# Side-chain swaps in a nanobody against an Acidimicrobiales nucleotidyltransferase

A phenylalanine is the only aromatic residue in the helical site considered here, on a nucleotidyltransferase from an Acidimicrobiales bacterium. Around it lie aliphatic and polar side chains, several of them acidic. All structures and outcomes below are computed, and none is measured in an assay.

Target sequence: MSRIDAQKAQLQKARDFLDRILNSEENEIQRAAAIQAFEVGFELAWKYLKNLVEENGTLVASPKSVFREAAKQGLLESPEVWFDFLIARNNTVHTYIEDLANEVYKFIRISFLDELDKLIRIEI

Starting nanobody: QVQLQESGGGLVQPGGSLRLSCAASGTLSRYFPTGWYRQAPGKERELVASILGDRDINYAESVEGRFTISRDNVKNTLYLQMNSLKPEDTAMYYCRDGPGTSWGQGTQVTVSS

Numbering runs sequentially along each chain and follows no antibody scheme. The starting binder engages mainly through CDR1, which touches target I87, A88, D99, L100, E103 and F107. Each design applies swaps to the parent, meaning the best binder so far, and is compared with it.

## D56E+P99L+G100S

In the binder's CDR3, P99 rests on target F107 and G100 grazes target I110, while D56 in CDR2 has no stable contact. The swaps seem to hurt predicted binding, and the parent stays. No reliable pose emerges, so the responsible swap cannot be identified.

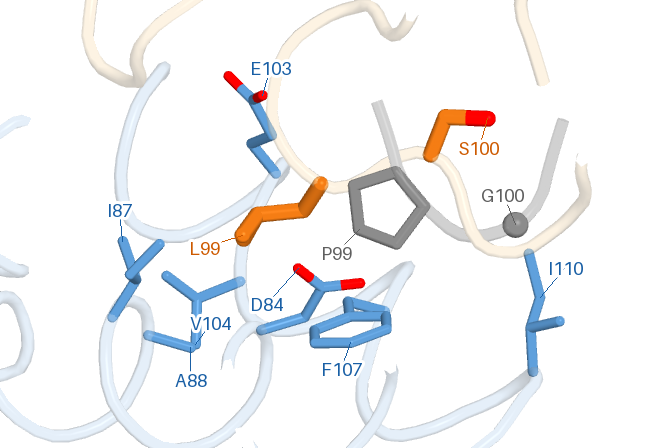
P99L+G100S near target F107 and I110, with old side chains in gray, new ones in orange and target residues in blue. Only one of the repeated predictions is pictured each time, with dashes for its possible hydrogen bonds; only those that persist from model to model count as bonds in the text.

## F32L+L52V

Binder F32 in CDR1 lies against target I87, A88, E103 and F107, and L52 in CDR2 makes no lasting contact. We would expect this variant to bind more strongly than the parent, and both swaps carry forward.

L32 gives up target I87 but keeps the other contacts and adds a backbone hydrogen bond to target E103. The backbones of binder R30 and Y31 gain bonds to target E103 and N91, respectively. V52 remains uninvolved. The smaller leucine may let CDR1 settle closer, although it is not tested alone.

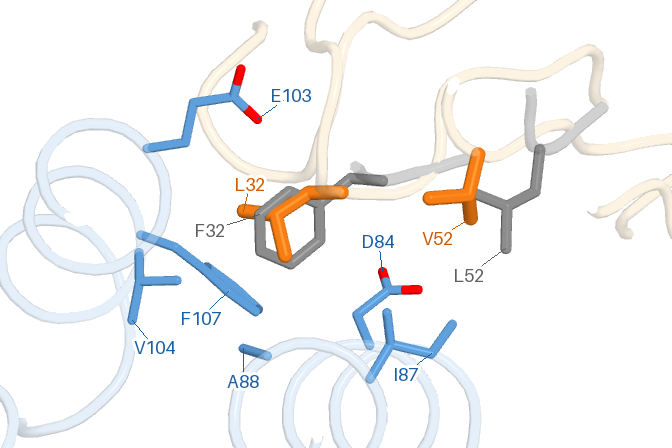
F32L+L52V near target I87, A88, E103 and F107.

## R30K+Y31F+P33T

Binder R30 forms a salt bridge with target D99, Y31 covers target D99, L100 and E103, and P33 sits on target I87. The modelled grip is greatly loosened, so the parent is kept. The complex has no dependable pose, perhaps because three changes in one loop disturb its shape.

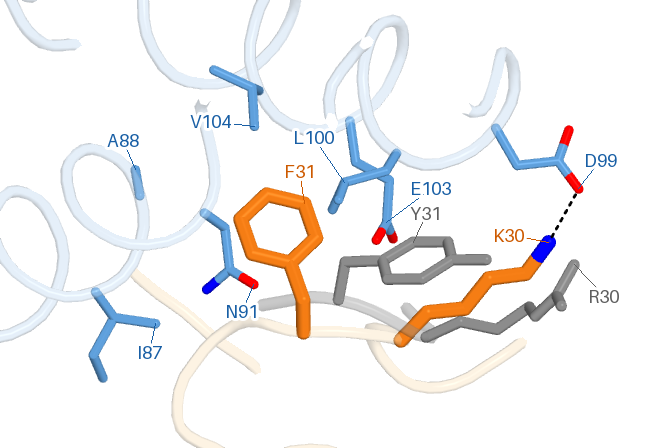
R30K+Y31F near target N91, D99, L100 and E103.

## R30D+Y31S+P33M

The same binder positions change, removing the arginine that pairs with target D99, the ring over target L100 and the proline on target I87. The variant is predicted to be about as good a binder as the parent, which stays.

The pose shifts. D30 and S31 only brush target E103, and binder S29 and L32 lose their hydrogen bonds to it. However, M33 packs against target D84, I87 and F107, L32 trades target F107 for N91 and V104, and framework E44 pairs with target R68. These gains plausibly offset the losses.

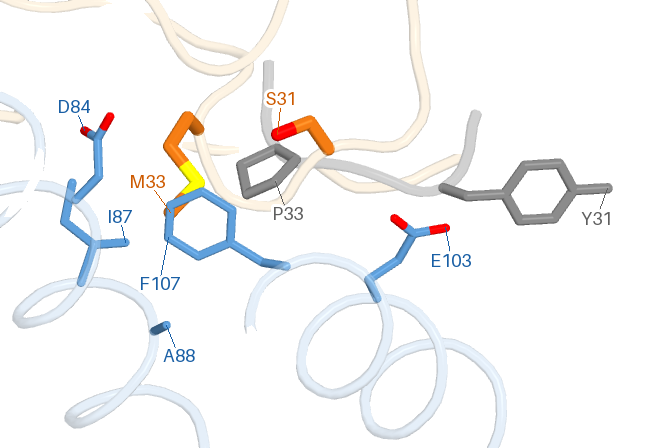
Y31S+P33M near target D84, I87, E103 and F107, with the old binder laid onto the new pose.

## R30K+Y31F

Binder R30 pairs with target D99, and Y31 lies across target D99, L100 and E103. In the prediction, this pair likely loses to the parent on binding, and it is dropped. K30 and F31 reproduce the old contacts, which therefore do not explain the decline. The larger loss with R30K+Y31F+P33T suggests that threonine 33 is costly in this background.

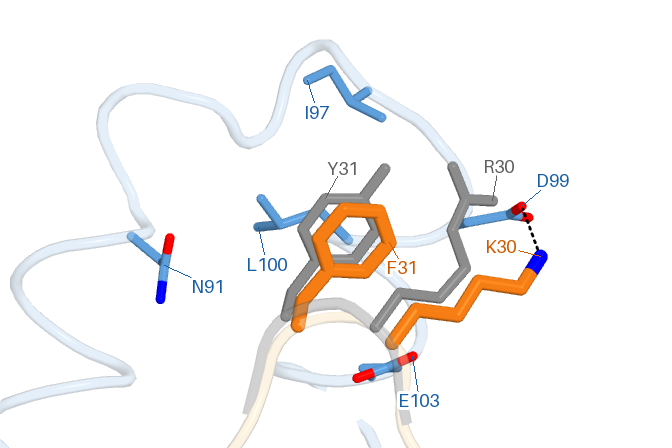
R30K+Y31F beside target D99, L100 and E103.

## S29V+Y31N+G100T

Binder S29 hydrogen-bonds to target E103, Y31 covers target L100 and its neighbors, and G100 skims target I110. The swaps appear to hurt predicted binding severely and are discarded. No pose is trustworthy. Valine lacks the serine hydroxyl and asparagine offers less surface than tyrosine, so either could contribute.

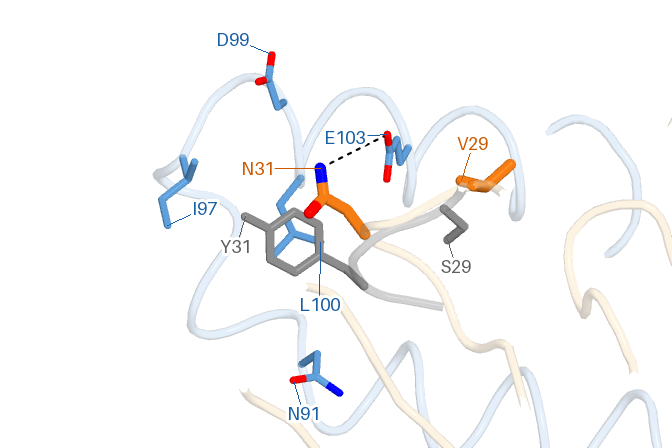
S29V+Y31N near target D99, L100 and E103.

## Y31F+P33M+P99V

Alongside Y31 on target L100, two binder prolines change: P33 on target I87, and P99 on target D84 and F107. We would expect much weaker binding, so the parent stands. The variant has no convincing pose. Removing a proline from both CDR1 and CDR3 might leave the loops too flexible.

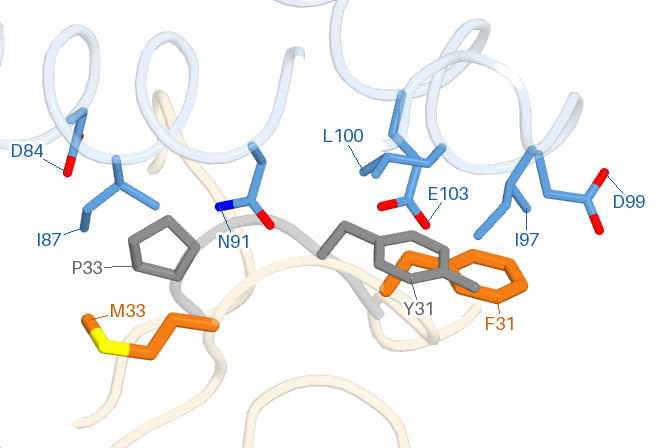
Y31F+P33M near target D84, I87, D99, L100 and E103.

## R30V+P33S

Binder R30 supplies the salt bridge to target D99, and P33 packs against target I87. The computed hold becomes far looser, and neither swap is kept. V30 retains the backbone bond to target E103 but has no charge, while S33 only grazes target D84 and I87. Unlike in R30D+Y31S+P33M, no new packing appears to compensate.

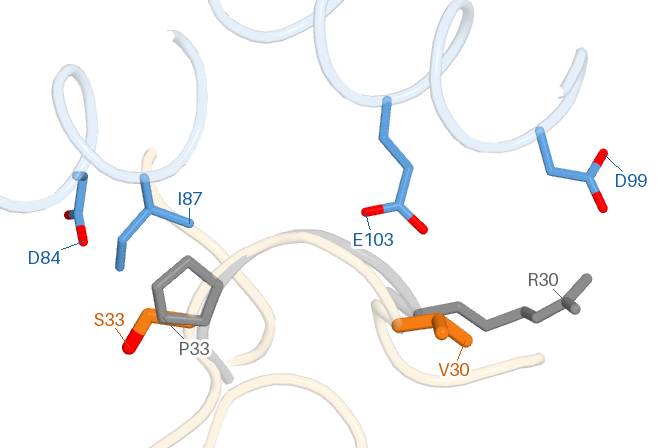
R30V+P33S near target D84, I87, D99 and E103.

## L32Y+G100F

Binder L32 nestles against target A88, E103 and F107, and G100 lightly touches target I110. The variant is predicted to be much the weaker binder and is set aside. No reliable pose is found. Both swaps add bulky rings, which may crowd the interface.

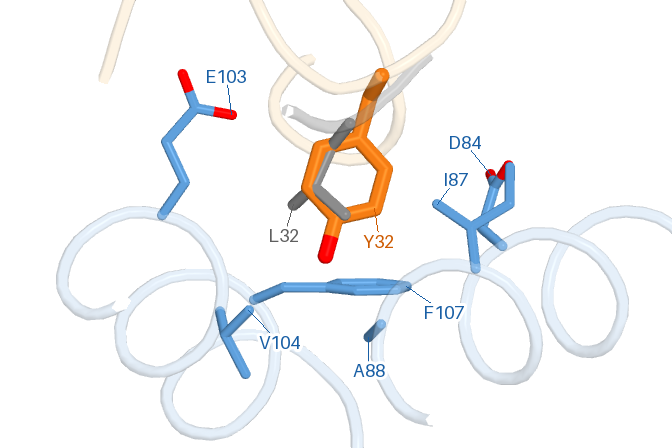
L32Y near target I87, A88, E103 and F107.

## P33T+P99L+T101Q

Binder P33 contacts target I87, P99 contacts target D84 and F107, and T101 in CDR3 has no steady partner. This combination likely wins on predicted binding and becomes the parent.

The pose shifts, and T33 hydrogen-bonds to target D84 through both backbone and side chain, which proline cannot do. L99 spreads over target E103, K106 and F107, and Q101 reaches target V81. Binder Y31 loses its bond to target N91 but gains one to D99, L32 trades packing on target E103 for I87, and framework Y37 meets target E80. P33T and P99L each appeared in an earlier losing design, so their value probably depends on the accompanying swaps.

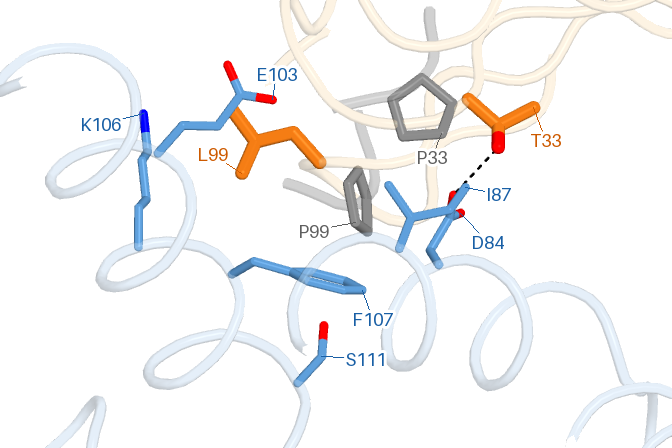
P33T+P99L near target D84, I87, E103, K106 and F107.

## S29W+L32I

Binder S29 bonds to target E103, and L32 now packs against target I87, A88 and F107. The swaps seem to damage predicted binding badly, leaving the parent in place. No pose is dependable. Tryptophan replaces a small hydroxyl with a large ring, and isoleucine branches closer to the backbone than leucine, so either may fit poorly.

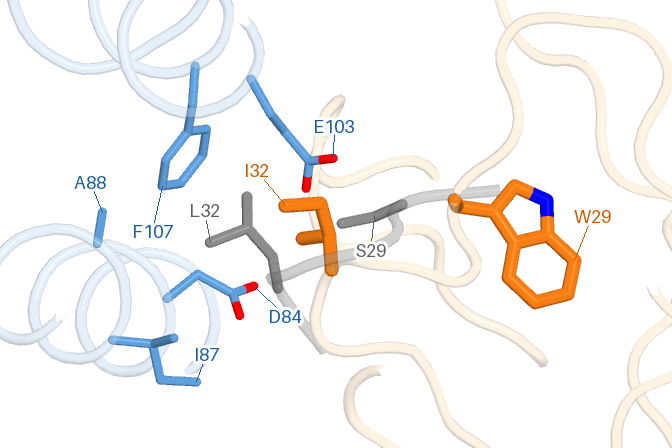
S29W+L32I near target I87, A88, E103 and F107, with the variant laid onto the parent's pose.

## S29I+G98Q

Binder S29 donates its hydrogen bond to target E103, while G98 in CDR3 just reaches target D84 and F107. Binding is expected to be far weaker than the parent's, and the swaps are dropped. The pose is again unresolved. Isoleucine cannot replace the hydroxyl, and glutamine may need more room than the glycine leaves.

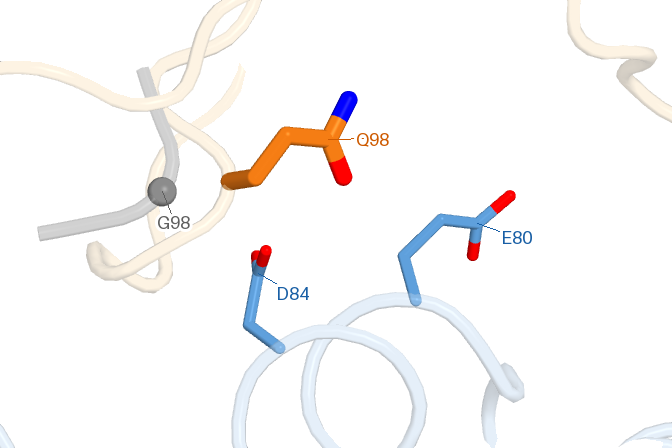
G98Q near target E80 and D84, with the variant laid onto the parent's pose.

## R30H+L32F+G98D

In this parent, binder R30 holds target E103 through its backbone, L32 rests on target I87, A88 and F107, and G98 skims target D84. The modelled grip slackens sharply, so the parent remains.

H30 keeps the backbone bond and F32 touches more of the target, but D98 puts a negative charge beside target D84. Binder T33 loses its backbone bond to that aspartate, Y31 its bond to target D99, and Y37 its contact with target E80. Charge repulsion is a plausible contributor, as is the larger ring.

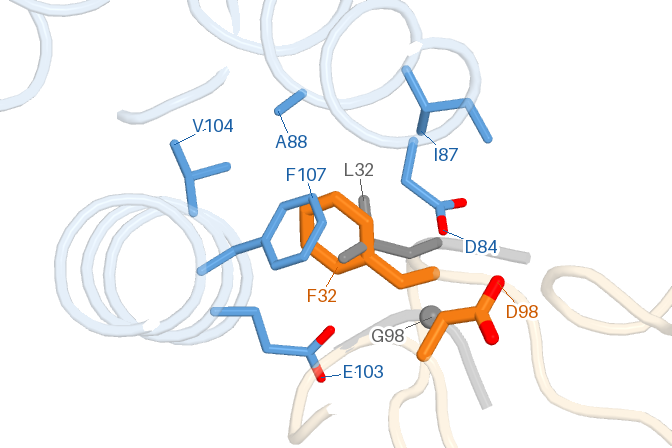
L32F+G98D near target D84, I87, A88 and F107.

## R30K+G53N

Binder R30 contributes a backbone bond to target E103, and G53 in CDR2 has no stable contact. The variant is probably the stronger binder in the model, and it becomes the parent. K30 keeps that bond and restores a salt bridge to target D99, while N53 finds no partner. The charge pair may help, but its effect cannot be separated from that of G53N.

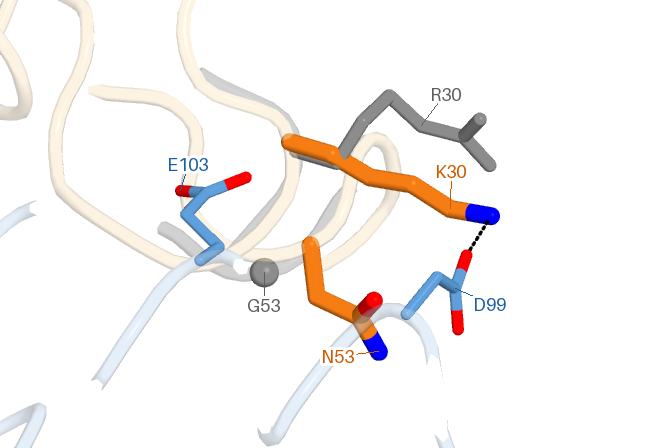
R30K+G53N with target D99 and E103.

## L32F+T33F+G98A

Binder L32 packs against target I87, A88 and F107, T33 bonds to target D84, and G98 brushes that same aspartate. The variant is predicted to lose heavily on binding and is not kept. F32 loses target F107, F33 only grazes target D84 and I87, and A98 presses on D84. Losing the threonine's hydrogen bonds likely adds to any crowding.

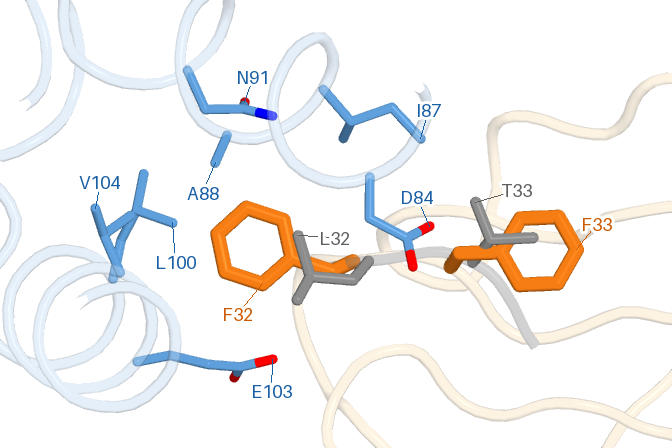
L32F+T33F near target D84, I87, A88 and E103.

## Y31F+T34I+G100S

Binder Y31 hydrogen-bonds to target D99 and packs across D99, L100 and E103. Binder T34 and G100 have no steady contacts. These swaps seem to help predicted binding, and all carry forward.

F31 keeps the packing without the bond to target D99, and binder K30 loses its salt bridge. Meanwhile, binder L32 gains target D84 and N53 bonds to target N91. I34 and S100 form no stable contacts but may reshape the loops. Y31F featured in earlier losses, so it cannot be credited alone.

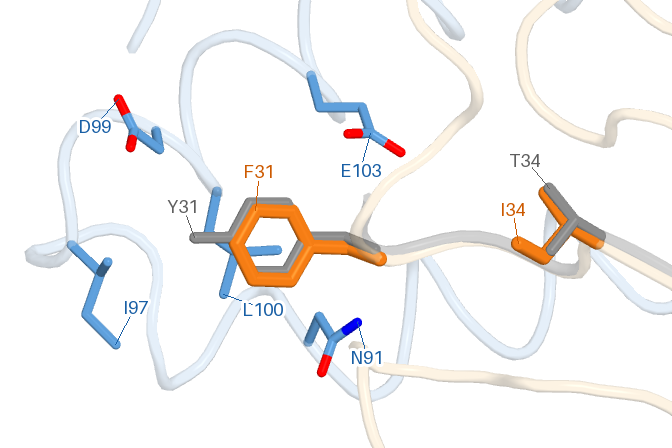
Y31F+T34I near target N91, D99, L100 and E103.

## L32F+N58K+Q101G

Binder L32 touches target D84, I87, A88 and F107. Binder Q101 packs against target V81 and F107 and bonds to D84, while N58 in CDR2 has no partner. We would expect much weaker binding, and the parent is retained.

F32 gives up target D84, G101 loses the glutamine's contacts, and K58 comes near the like-charged target K64. Binder N53 also loses its bond to target N91. Any of these could contribute.

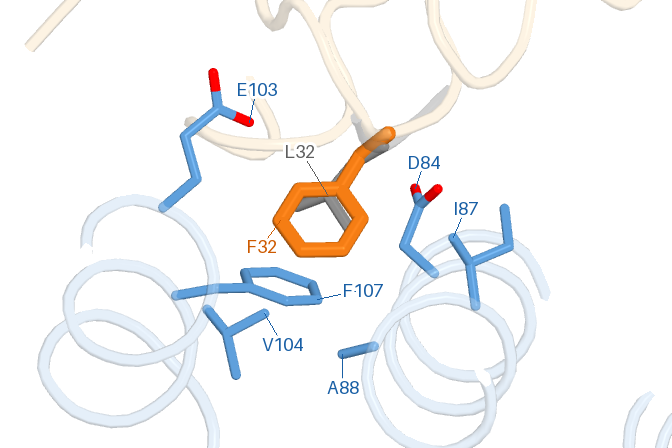
L32F near target D84, I87, A88, V104 and F107.

## F31Y+L32V+G98S

Binder F31 covers target D99, L100 and E103, L32 spans target D84, I87, A88 and F107, and G98 lies at the edge of target D84. The predicted grip is much loosened, so the parent stays.

In a shifted pose, Y31 packs only on target E103 and V32 only on target F107. S98 bonds to target D84, but binder S29, Y37 and N53 lose their contacts with target E103, E80 and N91, respectively. Valine may be too short to seat CDR1.

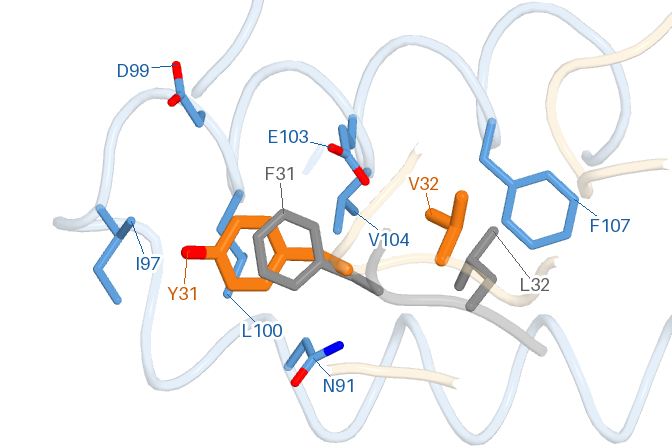
F31Y+L32V near target D99, L100, E103 and F107.

## L32F+D54G+D56R

Binder L32 occupies the patch around target I87, A88 and F107, while D54 and D56 in CDR2 have no steady contacts. The variant is predicted to be by far the weaker binder and is dropped.

G54 and R56 remain uninvolved, and F32 trades target D84 for packing on E103 and V104. Binder K30 regains its salt bridge, but S29, N53 and Q101 lose their bonds to target E103, N91 and D84, respectively. The ring may displace these neighbors: every design restoring F32 fares much worse, although each includes other swaps.

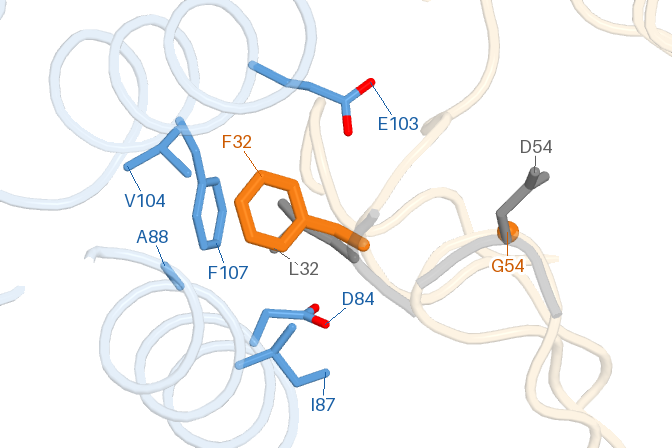
L32F+D54G near target D84, I87, E103, V104 and F107.

## The resulting binder and the target's preferences

The best design comes from Y31F+T34I+G100S and also carries F32L+L52V, P33T+P99L+T101Q and R30K+G53N. It has a confidently modelled interface and is predicted to bind far better than the start.

Final nanobody: QVQLQESGGGLVQPGGSLRLSCAASGTLSKFLTIGWYRQAPGKERELVASIVNDRDINYAESVEGRFTISRDNVKNTLYLQMNSLKPEDTAMYYCRDGLSQSWGQGTQVTVSS

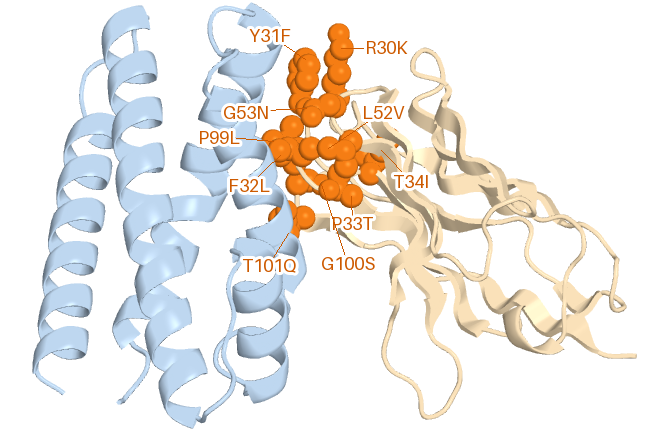
The final complex, with the target in pale blue, the binder in pale orange and side chains that differ from the start as orange spheres.

The predictions favor hydrophobic packing flanked by hydrogen bonds to the target's acidic residues. Leucine suits binder position 32, against target I87, A88 and F107, and position 99, against target E103, K106 and F107. An aromatic ring at binder 31 covers target L100, and binder V52 adds packing on target I87.

Target E103 takes hydrogen bonds from binder S29 and the backbone of residues 30 to 32. Target D84 pairs with binder T33, Q101 and R96, and target N91 with binder N53. Binder R96 and framework Y37 and W103 pack against target E80. A salt bridge to target D99 appears dispensable.

The predictions disfavor designs with a ring or a β-branched residue at binder 32, a hydrophobic replacement for S29, any tested substitute for G98, or like charges facing each other across the interface. Because swaps are always tested in groups, these preferences are inferences that may depend on the surrounding sequence.